# Antibody Fv substitutions against the POTRA domain of DivIB

A tryptophan, the only one in the POTRA domain of the cell division protein DivIB from Pediococcus pentosaceus, marks the site examined here. It forms a hydrophobic patch with a leucine and a phenylalanine, beside a helical stretch of charged and polar residues. The binder is an antibody Fv.

Target sequence: SRVQKFSVSGNKRVSTAKILKNVSIKKNDVILTSIFKEGKFENNLLKKNTDIKDATVSISWSGKVKIKVKEN

Starting design: VH: QVQLVQSGAEVKKPGASVKVSCKASGYTFSEYNINWMRQAPGQGLEWMGWIRPRRGETTYADKFQGRVTFTLDTSISTAYMELSRLRSDDTAVYYCARIKDSNGAFAYWGQGTLVTVSS VL: DVVMTQSPLSLPVTLGQPASISCRSSQSLQYSFGYIFLHWYLQKPGQSPQLLIYLLSNRASGVPDRFSGSGSGTDFTLKISRVEAEDVGVYYCMQQVESRYTFGQGTKLEIK

Folding the sequences together gives this model.
């Protein structure tokens, strides 16, 4: 019922650490408060990282957060 | 204030198509799916499917697969529902709706669009 | 798809009396985190549906405490402790499983 794991893909120039910082999802966040906010988290990434053209944030009930980005 | 405003009533003949618009305001359009429902006169609500604005990804209820198409114009924050090969039993009020971000329930509804299919 | 069955379909009630509406799902709506994605809507005459109860038992903003939701597994109930004239309309349960939605047939509440 809480965020446990992150996976980040599609980044070459933007570091994984920067993406994780800017997505604003934390380990141990309650899943219910996050699972319906995928679009907001995607927009956070786009607003904070001008080198990212598109972002997909997927949050599972198992607590896994998958982040896929497409760079400019 | 989140608001969903739909296009006006339509009268169509069997075999035609109809395209209903849903203009969103009061939030960032790309953040939430737009869901479509319909309600025949005197009947219950049916979920038709949703579209994801960022990527245009769609899911259609089985009953409508093959006859309904959801599209977007993101430049004006508008979603569209097109239903083809209309039959008289497609006469209904069509609604768009958006979830509340804490629970997935439809908290915001458009005003509805009456589509009448008659010969 | 999950089928949602409501009863009764028509519910005449005397003002001030309680009312109870049943909703049954064709499969369990329990998830691993204890959440039940079962929502209730009220459609007043001539209006769009409005959210009444979300996640089984939580009242939406502005909904009076005379409305309550309960249930488990496949059996769910909406109760109105004292029916008022403004409660007239059609009540729908709705399930949410894997981002797909199904409504019950509706229960028309009328004042007799």
């Amino acid at each position: 019922s809480r965020v446990q794991k992150f996976s980040v893909s599609g980044n070459k120039r933007v570091s994984t650490a920067k993406i994780l910082k800017n997505v604003s999802i934390k380990k141990n966040d309650v899943i219910l408060t996050s699972i319906f906010k995928e679009g907001k988290f995607e927009n956070n990434l786009l607003k904070k990282n001008t080198d990212i053209k598109d972002a997909t944030v997927s949050i599972s009930w198992s607590g896994k957060v998958k982040i896929k980005v497409k760079e400019n | 204030q989140v608001q969903l405003v739909q296009s006006g009533a339509e009268v169509k003949k069997p075999g035609a198509s109809v395209k209903v618009s849903c203009k969103a305001s009061g939030y960032t359009f790309s953040e939430y799916n737009i869901n479509w429902m319909r309600q025949a006169p005197g009947q219950g609500l049916e979920w038709m499917g949703w579209i994801r604005p960022r990527r245009g990804e769609t899911t259609y209820a089985d009953k409508f697969q093959g006859r309904v198409t959801f599209t977007l114009d993101t430049s004006i924050s508008t979603a569209y529902m097109e239903l083809s090969r209309l039959r008289s039993d497609d006469t209904a009020v069509y609604y768009c709706a958006r979830i509340k971000d804490s629970n997935g329930a439809f908290a915001y509804w458009g005003q509805g669009t009456l589509v009448t299919v008659s010969s | 798809d999950v089928v949602m069955t409501q009863s009764p379909l028509s519910l005449p009630v005397t003002l001030g009396q309680p009312a109870s509406i049943s909703c049954r799902s064709s499969q369990s709506l329990q998830y691993s985190f204890g959440y039940i994605f079962l929502h209730w809507y009220l459609q007043k005459p001539g209006q769009s549906p409005q959210l009444l109860i979300y996640l089984l038992s939580n009242r939406a903003s502005g909904v009076p405490d005379r409305f309550s939701g309960s249930g488990s597994g496949t059996d769910f109930t909406l109760k109105i402790s004292r029916v008022e004239a403004e409660d007239v309309g059609v009540y729908y349960c709705m399930q949410q499983v894997e981002s797909r939605y199904t409504f019950g047939q509706g229960t028309k509440l009328e004042i007799k």

All structures and outcomes are computed rather than measured, with each change in binding reflecting how a structure prediction model rates that variant's interface. Binder residues carry the prefix HC (heavy chain) or LC (light chain), and residues without a prefix belong to the target. Numbering is sequential along each chain and follows no antibody scheme.

In the starting model, the light chain faces L32, F36 and W61, while the heavy chain lies mainly along the stretch from F36 to N43. Each candidate is built on, and compared with, the best design so far, called the baseline.

## LC F37->N

With LC F37->N in CDR-L1, the candidate is predicted to bind far worse. The phenylalanine ring rests against L32, F36 and W61, spanning the hydrophobic patch. Asparagine is smaller and polar, and probably cannot cover that surface. The variant has no reliable modelled placement on the target, so its contacts are unknown. The phenylalanine stays.

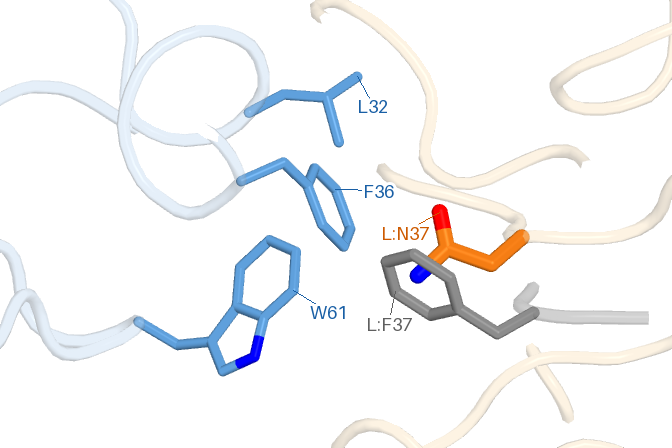
LC F37->N is shown with target residues L32, F36 and W61, with the old side chain in gray, the new one in orange and the target residues in blue. The close-ups each come from a single predicted structure, whose polar contacts are dashed; the description keeps to bonds found in a majority of the models.

## LC F33->Y

The substitution LC F33->Y, also in CDR-L1, gives a candidate predicted to bind better. Phenylalanine contacts S1 and W61, whereas tyrosine keeps only the packing against W61. The added hydroxyl may suit a partly exposed position while the ring continues to meet the tryptophan, but no new contact accounts for the gain. This candidate becomes the baseline.

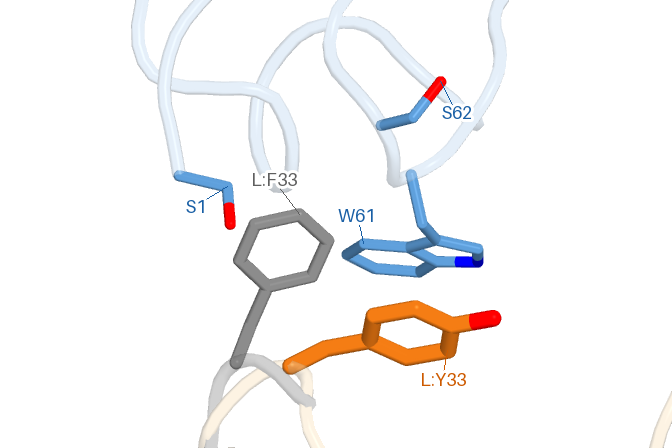
LC F33->Y is shown with target residues S1, W61 and S62.

## LC S32->P

Predicted binding is far worse after LC S32->P. The serine has no consistent contact with the target, yet the proline variant cannot be placed with confidence. Proline restricts the backbone and removes an amide hydrogen, so it may distort CDR-L1 and displace the aromatic residues that the loop presents. The serine is retained.

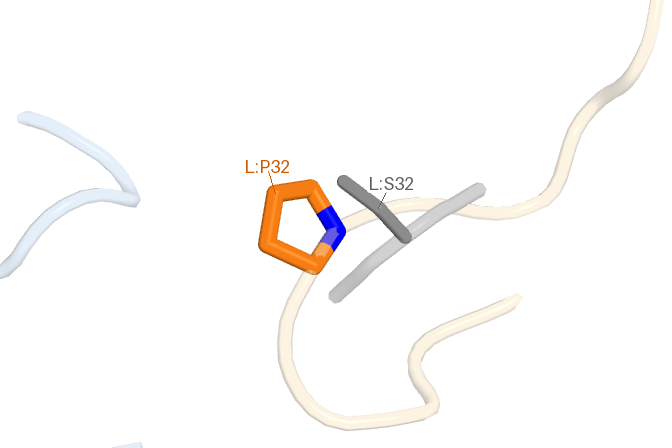
LC S32->P is shown with no target residue near enough to draw.

## LC Y35->D

The candidate carrying LC Y35->D in CDR-L1 is predicted to bind far worse and is set aside. In the baseline, the tyrosine lies against L32. Aspartate removes the ring and would put a charge beside a hydrophobic side chain, where shedding water is likely to be costly. The modelled complex is too uncertain to assign new contacts.

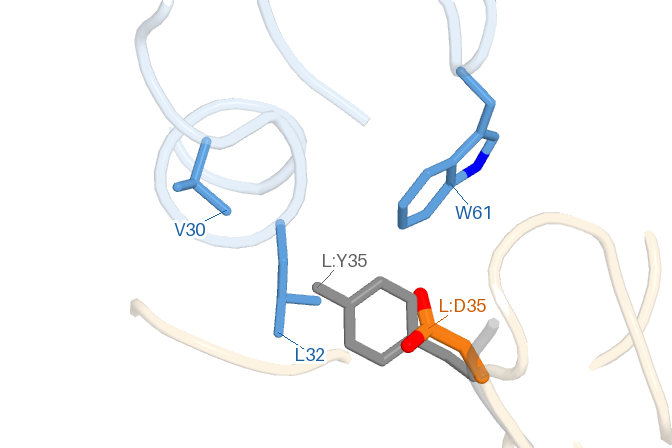
LC Y35->D is shown laid onto the earlier design's pose, with target residues V30, L32 and W61.

## HC K100->D

Reversing a charge in CDR-H3 with HC K100->D yields a candidate predicted to bind far better. Neither side chain holds a stable contact with the target. Elsewhere, the backbone of LC Y33 gains a hydrogen bond to S1, which seems too little to explain so large a change. A longer-range electrostatic effect is plausible, since the target is rich in lysine and this loop faces K37 and K40. The substitution joins LC Y33 in the baseline.

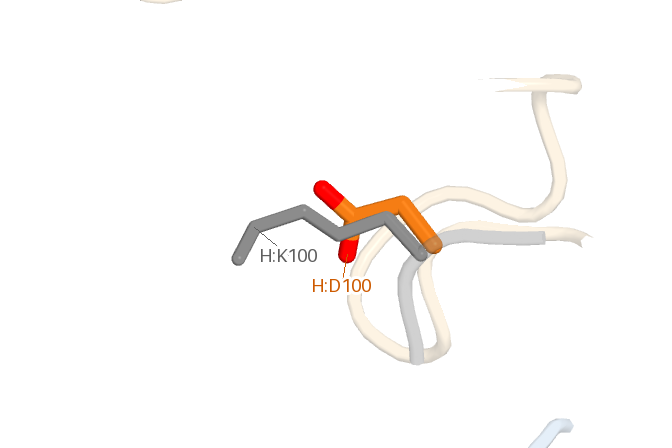
HC K100->D is shown with no target residue within drawing distance.

## HC Y32->L

In CDR-H1, HC Y32->L makes predicted binding far worse. The tyrosine both lies along K40 and forms a hydrogen bond with it, while leucine does neither and only grazes F36. HC D101 also loses its packing against F36, although LC Y33 gains contact with S1. The position appears to need the reach and polar tip of tyrosine, which is kept.

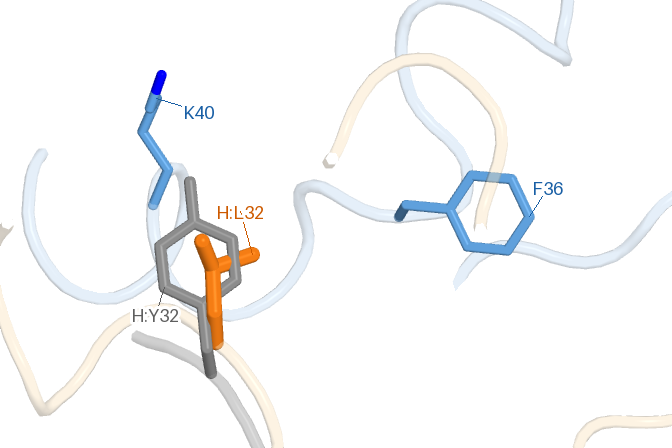
HC Y32->L is shown with target residues F36 and K40.

## HC S102->T

The CDR-H3 candidate HC S102->T is predicted to bind about as well as the baseline. Serine and threonine both make only marginal contact with L32 and K37. The hydroxyl is preserved, and the extra methyl group apparently fits without adding useful packing. The baseline is unchanged.

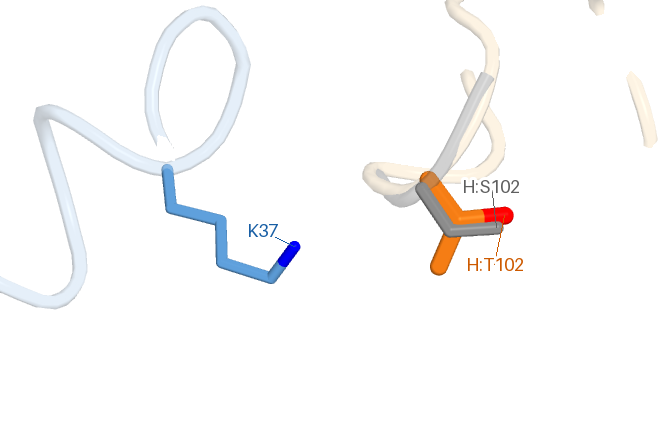
HC S102->T is shown with target residue K37.

## LC L55->K

Introducing LC L55->K into CDR-L2 gives worse predicted binding. Leucine only brushes L32 in the baseline, and lysine does the same. Across the interface, however, hydrogen bonds are lost between HC R54 and the G39 backbone and between HC R55 and T56. A positive charge beside the hydrophobic patch of a basic target may shift how the Fv sits. The leucine remains.

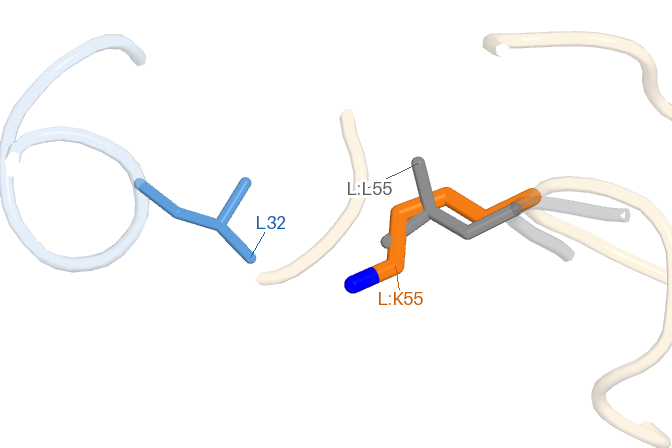
LC L55->K is shown with target residue L32.

## HC S102->Y

With HC S102->Y, the Fv is predicted to bind worse. Tyrosine packs against K37, which serine only skims, but LC Q96 loses its packing against F36. Because threonine is tolerated here, the bulky, rigid ring may be disturbing its surroundings, so that a closer local contact comes at a cost elsewhere. The substitution is not carried forward.

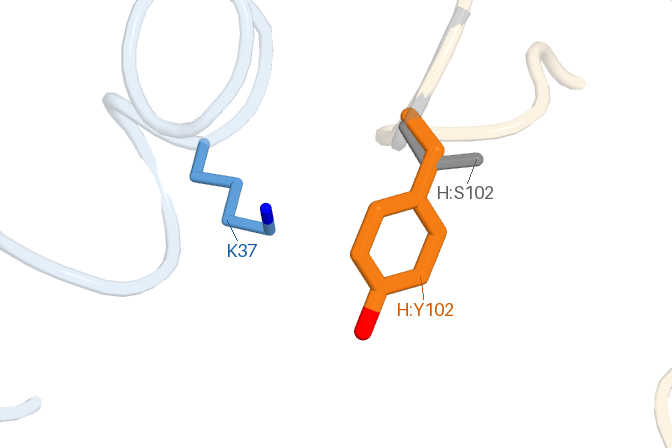
HC S102->Y is shown with target residue K37.

## HC N103->L

A large drop in predicted binding follows HC N103->L in CDR-H3. Asparagine makes slight contact with F36, and leucine has no persistent contact at all. So small a loss does not explain the result. The polar amide may help to shape the loop or its fit against the light chain, and it stays in the baseline.

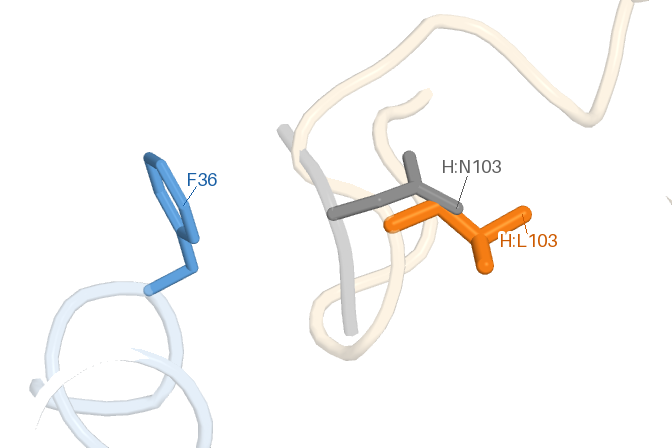
HC N103->L is shown with target residue F36.

## LC Q96->M

The candidate with LC Q96->M in CDR-L3 is predicted to bind worse. Both side chains sit against F36, so the direct contact does not distinguish them. LC Y33 gains packing against S1, while HC R54 loses its hydrogen bond to the G39 backbone. Methionine is similar in length to glutamine but lacks the amide, which may help to organize the neighbouring loops. Glutamine is retained.

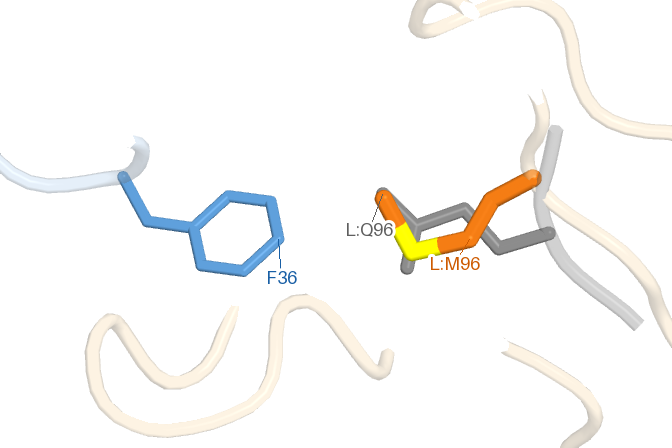
LC Q96->M is shown with target residue F36.

## HC S102->K

Predicted binding is essentially unchanged by HC S102->K. Lysine keeps the faint contact with L32 but not that with K37, and the hydrogen bond from the LC Y33 backbone to S1 is lost. Unlike the tyrosine ring, a flexible lysine can perhaps turn toward solvent, which would also keep its charge away from K37. The baseline keeps serine.

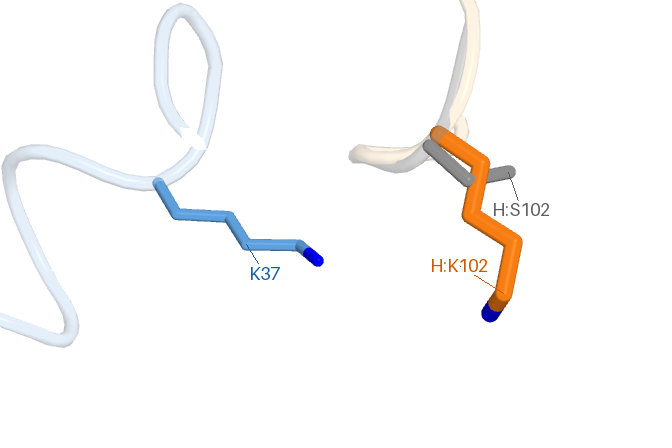
HC S102->K is shown with target residue K37.

## LC Y33->F

Restoring the starting residue with LC Y33->F gives a candidate predicted to bind worse. Tyrosine packs against W61 and bonds to S1 through its backbone, whereas phenylalanine packs against both without the hydrogen bond. Since that bond does not involve the hydroxyl, any influence on it is presumably indirect. Tyrosine is thus favored with either lysine or aspartate at HC position 100, and it stays.

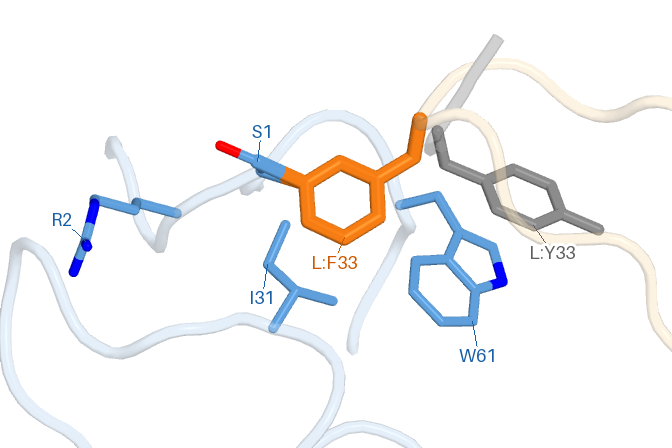
LC Y33->F is shown with target residues S1, R2, I31 and W61.

## HC R52->Y

The Fv is predicted to bind better with HC R52->Y in CDR-H2. Arginine makes only glancing contact with E38, while tyrosine forms a hydrogen bond to E42. Nearby, HC R54 gains packing against N43 and L46, although the LC Y33 backbone loses its bond to S1. The tyrosine probably helps to seat CDR-H2 against the helix, and removing a positive charge may also contribute. This candidate becomes the baseline.

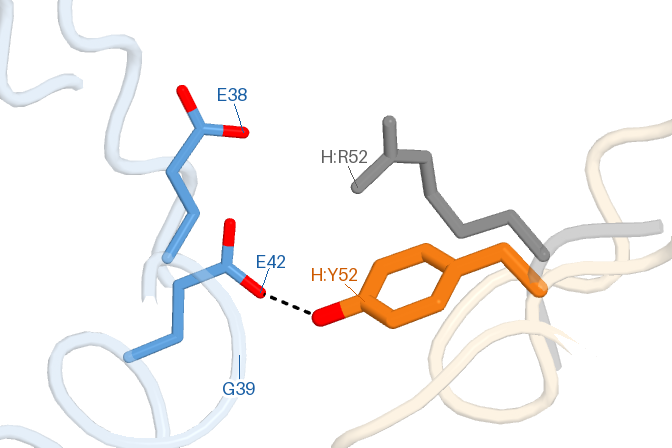
HC R52->Y is shown with target residues E38, G39 and E42.

## HC D101->E

Lengthening a CDR-H3 side chain through HC D101->E leaves predicted binding about the same. Aspartate forms salt bridges with K37 and K40, packs against F36 and K37, and makes a backbone hydrogen bond to K37. Glutamate packs against both lysines but bridges only to K40. HC Y32 loses its contacts with K40, and the LC Y33 backbone regains its bond to S1. These changes appear to balance, with glutamate perhaps taking over part of the role of HC Y32. Aspartate is kept.

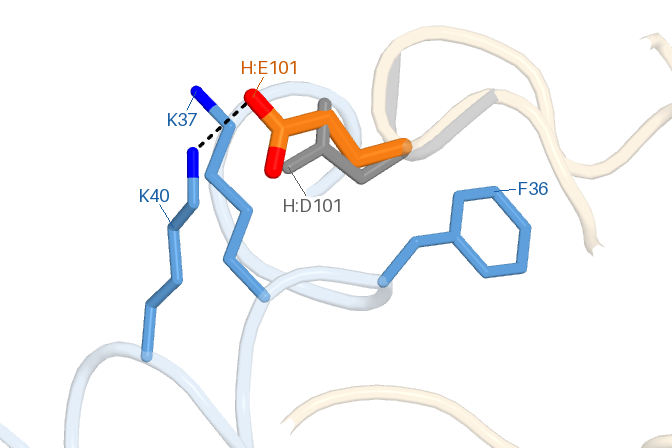
HC D101->E is shown with target residues F36, K37 and K40.

## LC F33->Y + HC K100->D + HC R52->Y

The best design of the series combines LC F33->Y + HC K100->D + HC R52->Y. It is predicted to bind far better than the starting design, and its interface is modelled with confidence.

Final design: VH: QVQLVQSGAEVKKPGASVKVSCKASGYTFSEYNINWMRQAPGQGLEWMGWIYPRRGETTYADKFQGRVTFTLDTSISTAYMELSRLRSDDTAVYYCARIDDSNGAFAYWGQGTLVTVSS VL: DVVMTQSPLSLPVTLGQPASISCRSSQSLQYSYGYIFLHWYLQKPGQSPQLLIYLLSNRASGVPDRFSGSGSGTDFTLKISRVEAEDVGVYYCMQQVESRYTFGQGTKLEIK

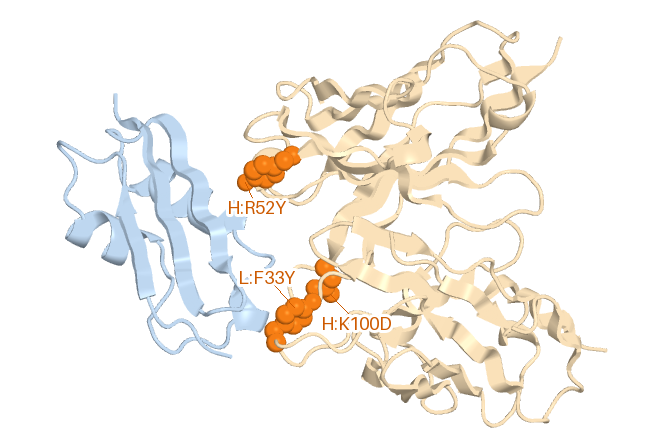
The whole final complex is shown with the target in pale blue, the binder in pale orange and the side chains that differ from the start as orange spheres.

## What the predictions favor at this site

Over the hydrophobic patch of L32, F36 and W61, the predictions favor aromatic side chains from CDR-L1: phenylalanine at LC 37 and tyrosine at LC 35 and LC 33. HC I99 and LC Q96 add packing against F36, with glutamine preferred to methionine at the latter position.

Along the polar stretch, they favor complementary charges and hydrogen bonds. An acidic residue at HC 101 and tyrosine at HC 32 serve the K37 and K40 region, and aspartate is much preferred to lysine at HC 100 despite making no direct contact. HC Y52, HC R54 and HC R55 converge on E42, while HC E31 bonds to N43 and HC R55 reaches A55 and T56. The roles of HC E31, HC R54, HC R55 and HC I99 rest on modelled contacts alone, since none is varied.

The changes to avoid are small polar or charged replacements for the CDR-L1 rings, leucine at HC 32 and lysine at LC 55. Proline at LC 32 and leucine at HC 103 are also strongly disfavored, so a position with little target contact is not necessarily free to change. HC 102 accepts serine, threonine or lysine with similar predicted binding, but a tyrosine ring there is disfavored.